# Fitting a nanobody to a helical face of an ACT domain

This site on an ACT domain-containing protein from Phascolarctobacterium posed a mixed chemical problem. Its helix displayed leucine and proline beside arginine, lysine and serine, so a binder had to cover nonpolar surface without leaving buried polar groups unpaired. All structures and binding effects described here were computed, and none was tested experimentally.

Target sequence: MSGKLFLKAKNEETLLPRVLRVLSKQGVDVQELNMKVQSDGMELEIVLTTESDVAQMAKLLAKQVAVVSVNTLMLQEQAAV

Starting nanobody: EVQLVESGGGLVKPGGSLRLSCAASGFTVRDEVMAWFRQAPGKEREFVSAIIINGNTFYARSVKGRFTISRDNAKNSLYLQMNSLRAEDTAVYYCAAVVDTPDDSPDGFETYWGQGTLVTVSS

Predicted complex (target, then binder):
Amino acid sequence: MSGKLFLKAKNEETLLPRVLRVLSKQGVDVQELNMKVQSDGMELEIVLTTESDVAQMAKLLAKQVAVVSVNTLMLQEQAAV
Amino acid sequence: EVQLVESGGGLVKPGGSLRLSCAASGFTVRDEVMAWFRQAPGKEREFVSAIIINGNTFYARSVKGRFTISRDNAKNSLYLQMNSLRAEDTAVYYCAAVVDTPDDSPDGFETYWGQGTLVTVSS
């Protein structure tokens, strides 16, 4: 089962590399990463592998100075019946 | 002390190629998240590419497929191979490193920047 992290943050040019640093230090494999920058903030969508502790990563990322919120979503794998 | 020195910028025609280098000192490139950013005249600095500790790479959508980030651990250096260059790639390119600094930051990291190297894509 893979999971997603949805970060909302203030515009901070270094946010993305800092997020990648946090995940890399935990040995988490990032499957996909999408960034959208708007005039009043930025949003990151991060897809993690099924071996990742999504809730723990959300907790660590919420500590970053520019991060406003972190939401998680566990993605159910589509199983063939 | 952490230092990053970019080189390799210059004038190139559209469709051309250029390779940027970033010599790092004060830390081991292999152990850190390394990134390239760029700043076009009158615009905010924007993310270009990153390479993380396990060697995985990430790219901004505008450069994916044309740019390749790499590192050379023996030379403690970061590179950006830029192919199929376009006028909109004209910018000052910055090397960046995210390094542990638990004494000075509530999140335990600090980002270091080089001085930048100018890339101009013009006919």

Numbering runs sequentially along each chain and follows no antibody scheme. Initially, binder Val33, Ile52 and Phe58 covered target Leu20, while binder Glu32, Asp100 and Asp107 formed salt bridges to the target's cluster of Arg18, Arg21 and Lys25. Each variant was built on the best design so far, called the baseline.

## 1. D31I + A35V

D31I + A35V greatly improved predicted binding and became the baseline. In CDR1, Ala35 had only grazed target Pro17, whereas Val35 packed against target Leu20, plausibly burying it better. Ile31 gave up Asp31's backbone hydrogen bond to target Arg21 and found no lasting partner. The pose also shifted, moving binder Glu32 from target Arg21 to Ser24 and Lys25, so the gain could not be assigned to one edit or contact.

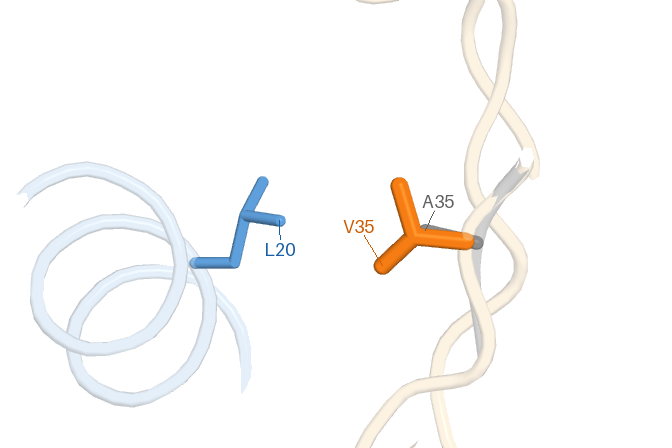
A35V beside target Leu20, with the old binder laid onto the new pose (old side chain gray, new orange, target blue). Throughout, dashed lines are the polar contacts of just the one model drawn; the text counts only contacts that most of the models share.

## 2. V35A + V98I

V35A + V98I was a much poorer predicted binder and was discarded. Restoring alanine removed the contact between binder position 35 and target Leu20, while Ile98 in CDR3 met target Pro17 just as valine had. Binder Glu32 also lost its salt bridge to target Lys25. Poorer coverage of the leucine was a plausible cause, although the bulkier Ile98 may have contributed.

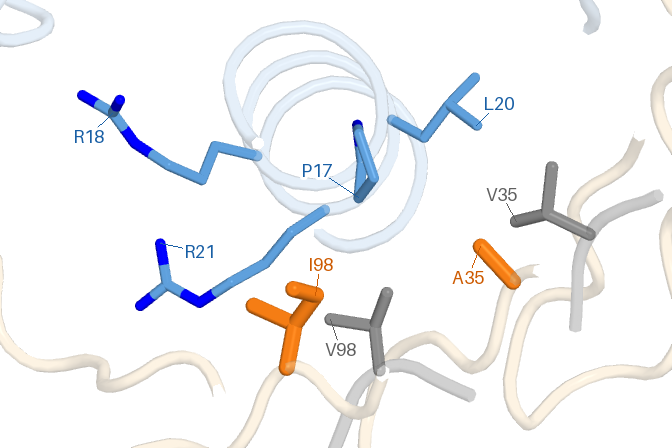
V35A and V98I with target Pro17, Arg18, Leu20 and Arg21.

## 3. I52H + G108Q

I52H + G108Q left predicted binding essentially unchanged, so the baseline stood. His52 in CDR2 lay against target Ser24 as isoleucine had, and Gln108 in CDR3 lost glycine's marginal contact with target Arg21. In a shifted pose, binder Glu32 exchanged its hydrogen bond to target Ser24 for a salt bridge to Arg21, perhaps an even trade.

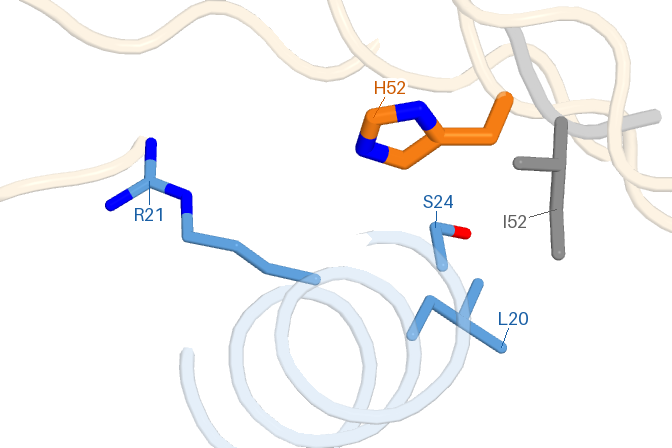
I52H with target Leu20, Arg21 and Ser24.

## 4. S105G + T111S

S105G + T111S was predicted to be tolerated but was not adopted. In CDR3, position 105 had no consistent partner before or after, and Ser111 still reached target Pro17 without threonine's methyl group. Binder Asp107 lost its salt bridge to target Arg18, possibly offset by a new backbone hydrogen bond from binder Pro106 to target Arg21.

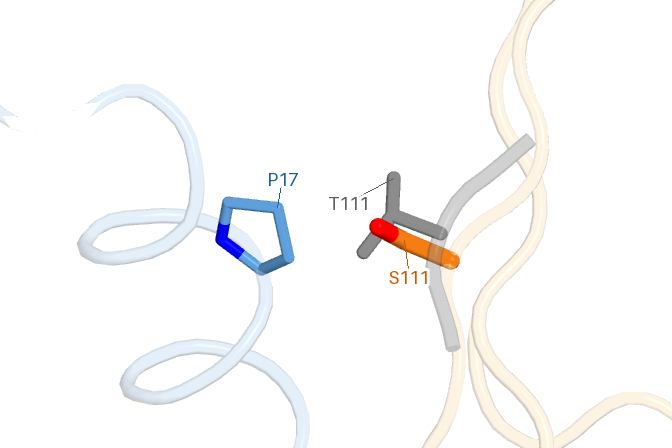
T111S beside target Pro17.

## 5. E32D + I52N

With E32D + I52N, predicted affinity stayed about level and the baseline was retained. Binder Asp32, one methylene shorter than glutamate, lost the hydrogen bond to target Ser24 and the salt bridge to Lys25. Meanwhile, the amide of binder Asn52 gave that serine a hydrogen bond that isoleucine could not supply. The loss and gain may have cancelled.

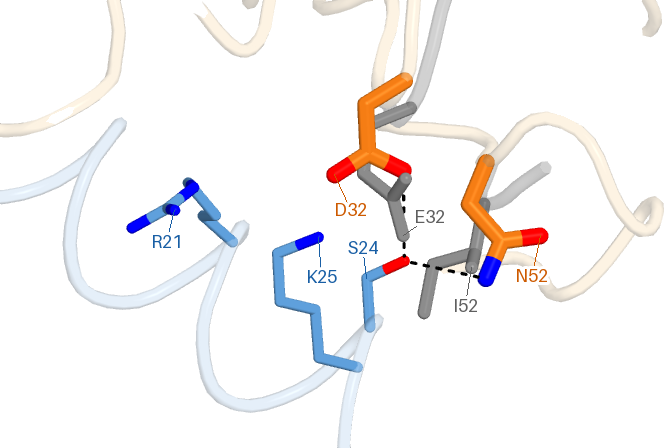
E32D and I52N with target Arg21, Ser24 and Lys25.

## 6. I52N + Y59I

I52N + Y59I was a better predicted binder and became the baseline. Binder Asn52 again hydrogen-bonded to target Ser24, this time with binder Glu32 intact. Nearby, binder Ala50 gained contact with target Leu20, and binder Phe58 exchanged target Leu33 for Leu23. Ile59 in CDR2 kept tyrosine's main-chain hydrogen bond to target Leu33, which needs no particular side chain. A better polar match for the serine was a reasonable explanation, but neither edit was tested alone.

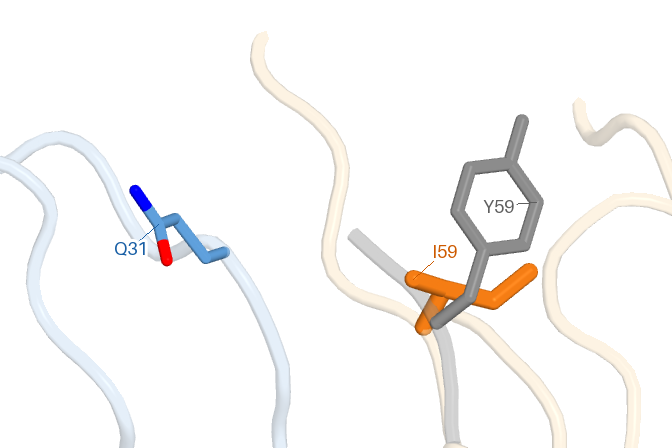
Y59I beside target Gln31.

## 7. N52T + T111S

Predicted affinity decreased with N52T + T111S, and both edits were dropped. Binder Thr52 still touched target Ser24 but no longer hydrogen-bonded to it, while binder Ser111 stayed on target Pro17. The salt bridge from framework Arg45 to target Glu13 also disappeared. Since T111S had been tolerated in another pairing, suspicion fell more on Thr52.

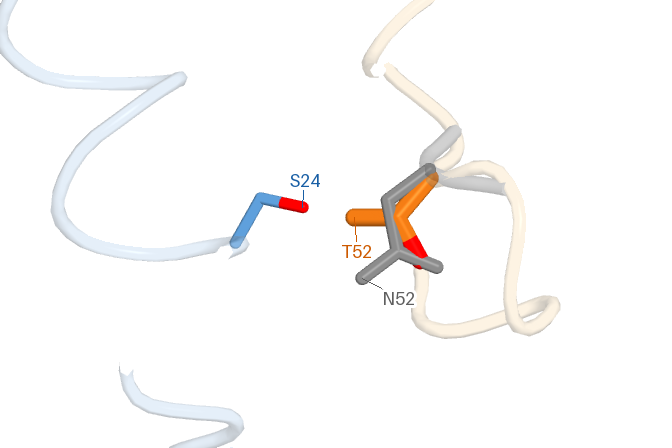
N52T beside target Ser24.

## 8. E32G + F109L

E32G + F109L was strongly disfavored by the calculation and was set aside. Lacking a side chain, binder Gly32 lost all of glutamate's contacts with target Ser24 and Lys25. Leu109 in CDR3 still met target Arg18 and Arg21 but, unlike phenylalanine, missed Pro17. Binder Val33, Val35 and Ala50 all came off target Leu20, suggesting that the disruption had spread to the hydrophobic center.

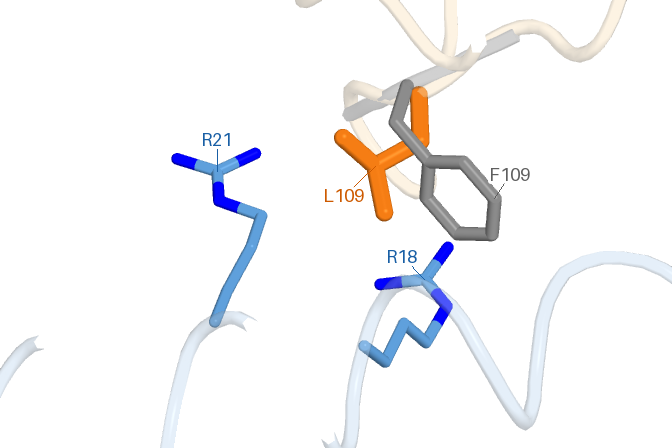
F109L with target Arg18 and Arg21, the old binder laid onto the new pose.

## 9. E32R + F58L

E32R + F58L sharply reduced predicted binding and was rejected. Binder Arg32 still lay along the helix, but replaced a salt bridge to target Lys25 with a positive charge close to target Arg21. Leu58 in CDR2 kept target Val30 but left Leu20 and Leu23 for the neighboring strand. Charge repulsion and lost aromatic packing could both have mattered.

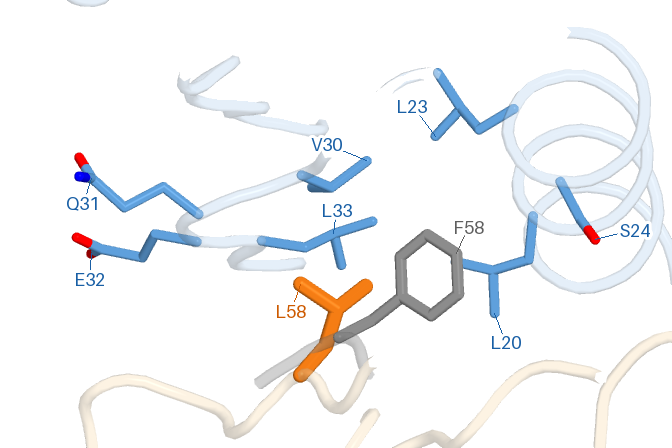
F58L with target Leu20, Leu23, Val30, Leu33 and their neighbors.

## 10. V33P + V98A

V33P + V98A was predicted to be highly damaging and was not kept. Pro33 in CDR1 retained target Leu20 and added Arg21, while the smaller Ala98 in CDR3 lost that arginine and kept only target Pro17. Binder Glu32 lost its polar bonds to target Ser24 and Lys25. Proline restricts the backbone and may have displaced this neighbor, though its effect was not isolated.

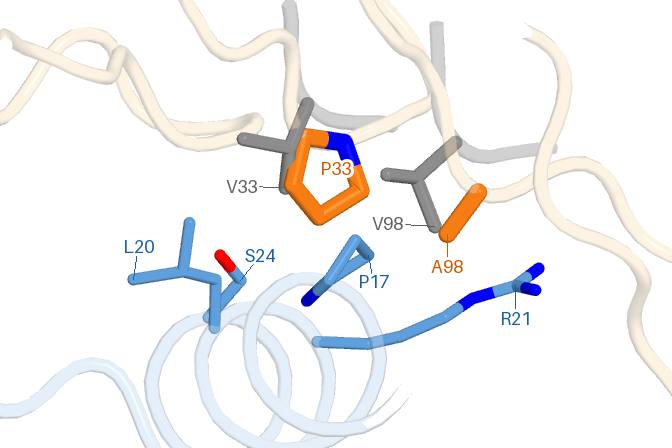
V33P and V98A with target Pro17, Leu20, Arg21 and Ser24.

## 11. V35A + I59Y

The double reversion V35A + I59Y was a poorer predicted binder, so the baseline held. Binder Ala35 scarcely reached target Leu20, although framework Phe47 now touched it. Binder Tyr59 preserved the main-chain bond to target Leu33, but framework Lys64 lost its salt bridge to target Glu32. As in variant 2, the result pointed toward valine at position 35 without isolating it.

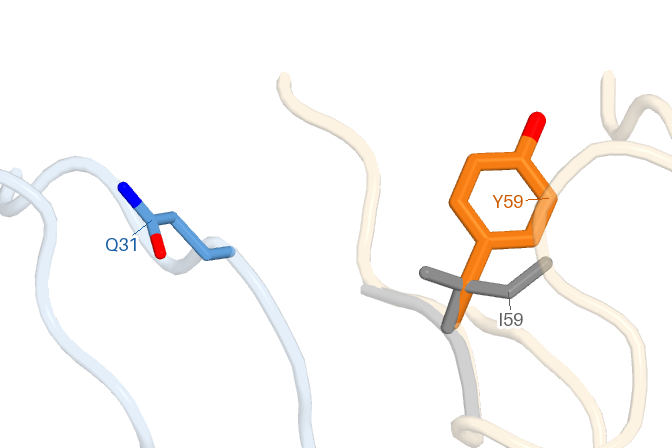
I59Y beside target Gln31.

## 12. A50F + D107Q

Predicted binding was about unchanged by A50F + D107Q, which was not carried forward. Phe50 in CDR2 extended alanine's contact with target Leu20 to Val30 and Leu33, but binder Val35 and Phe58 lost their hold on Leu20. The large ring seemed mostly to replace existing packing. Neutral Gln107 in CDR3 gave up aspartate's salt bridge to target Arg18.

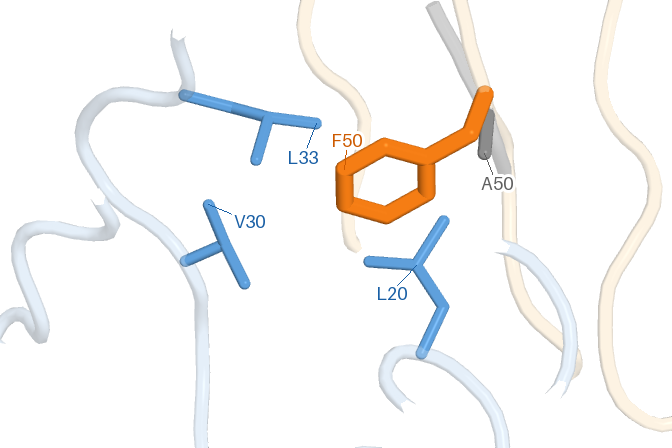
A50F with target Leu20, Val30 and Leu33.

## 13. N52G + F109R

N52G + F109R was tolerated in the calculation without displacing the baseline. Binder Gly52 lost the hydrogen bond to target Ser24, and binder Arg109 kept none of phenylalanine's contacts with target Pro17, Arg18 and Arg21. Binder Phe58 reached the serine instead, and binder Val99 made a backbone hydrogen bond to target Arg21. These gains did not fully explain why the losses cost so little.

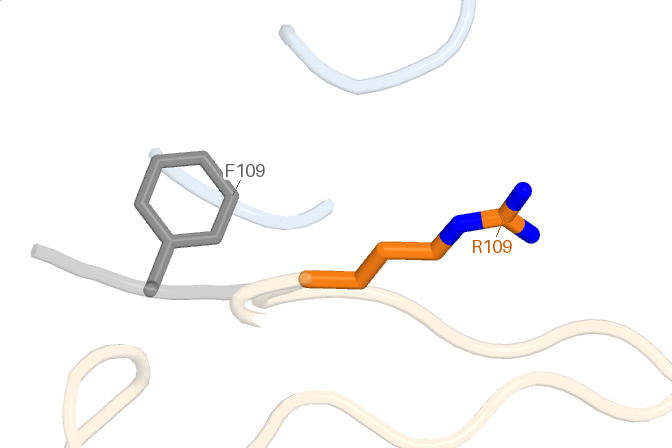
F109R with the old binder laid onto the new pose and no target residue near enough to draw.

## 14. N52T + T111D

N52T + T111D reduced predicted binding and was dropped. Binder Thr52 again touched target Ser24 without asparagine's hydrogen bond. Binder Asp111 kept threonine's contact with target Pro17, but a carboxylate beside a nonpolar ring may have carried a desolvation cost. Either edit could have been responsible.

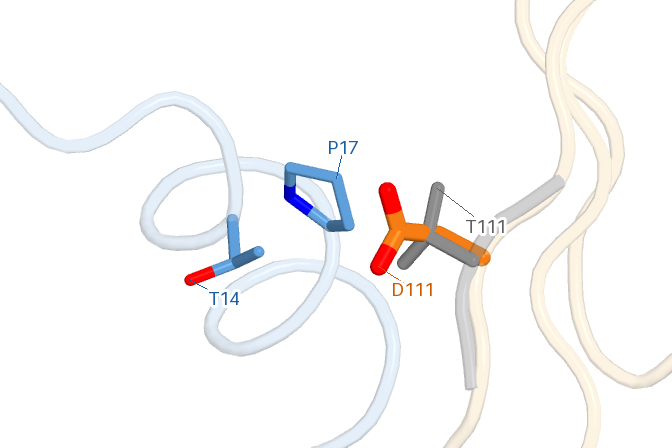
T111D with target Thr14 and Pro17.

## 15. N52L + I59K

N52L + I59K left predicted affinity roughly where it was, and the baseline remained. Binder Leu52 rested on target Ser24 without a hydrogen bond, while binder Lys59 kept the main-chain bond to target Leu33. New hydrogen bonds from binder Asn56 to target Asp29 and Val30 may have compensated. Losing asparagine's bond therefore seemed insufficient to explain the threonine results.

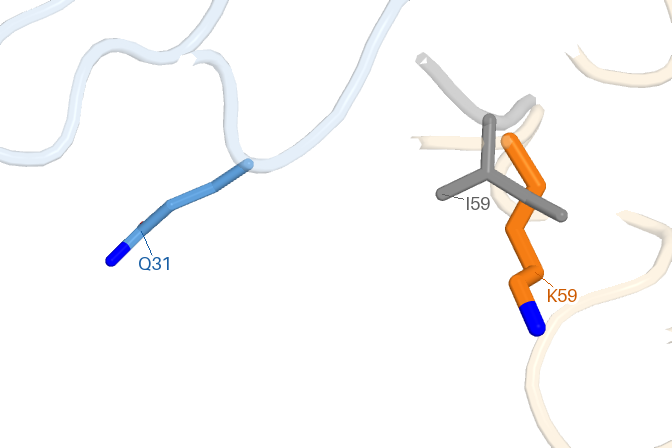
I59K beside target Gln31.

## 16. F58N + F109I

Predicted affinity decreased steeply with F58N + F109I, and the pair was discarded. Small, polar Asn58 in CDR2 kept target Val30 but lost the ring's contacts with Leu20 and Leu23. Binder Ile109 still met target Pro17, Arg18 and Arg21, making lost hydrophobic coverage at position 58 the likelier cause.

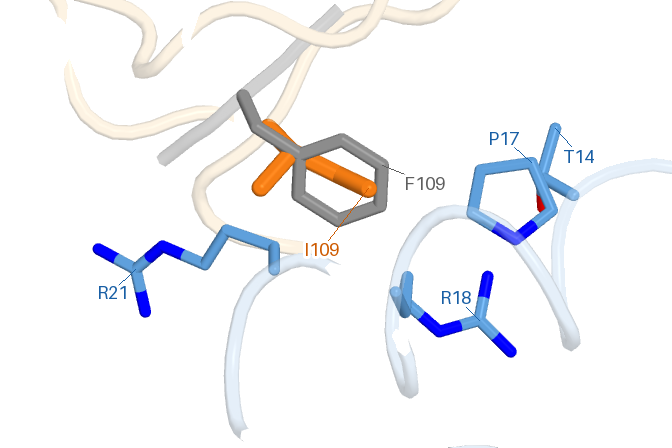
F109I with target Thr14, Pro17, Arg18 and Arg21.

## The final design and what the target favored

The best design was variant 6, carrying D31I + A35V + I52N + Y59I. It was a much better predicted binder than the starting nanobody, and its interface was modeled with confidence.

Final sequence: EVQLVESGGGLVKPGGSLRLSCAASGFTVRIEVMVWFRQAPGKEREFVSAININGNTFIARSVKGRFTISRDNAKNSLYLQMNSLRAEDTAVYYCAAVVDTPDDSPDGFETYWGQGTLVTVSS

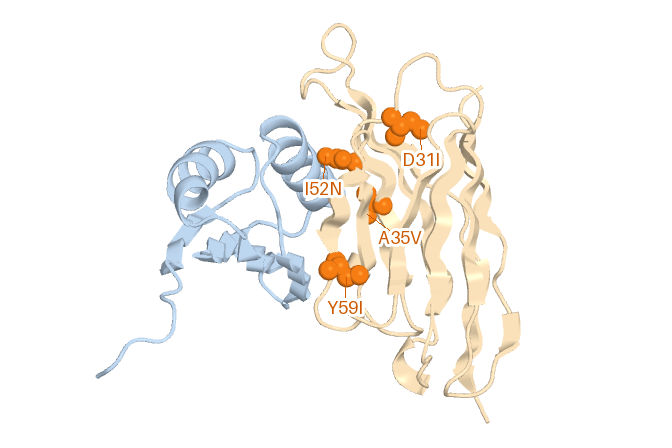
The final complex, with the target pale blue, the binder pale orange and side chains that differ from the start as orange spheres.

Because edits came in pairs, the preferences at single positions remained inferences. The predictions favored hydrophobic coverage of target Leu20, supplied by binder Val33, Val35, Ala50 and aromatic Phe58. Beside that patch, they favored a long acidic side chain at binder position 32, able to reach target Ser24 and Lys25. Binder Asn52 suited the same serine, although glycine and leucine were tolerated there.

Binder Val98, Phe109 and Thr111 covered target Pro17, though the phenylalanine was replaceable in one pairing. Binder position 59 bonded to the target strand through its backbone with every side chain tried, and the salt bridge from binder Asp107 appeared dispensable.

The calculations disfavored variants that shrank binder Val35, replaced Phe58 with leucine or asparagine, put glycine or arginine at position 32, put threonine at 52, or combined Pro33 with Ala98. Overall, they favored keeping the target's central leucine covered while giving the polar residues beside it complementary partners.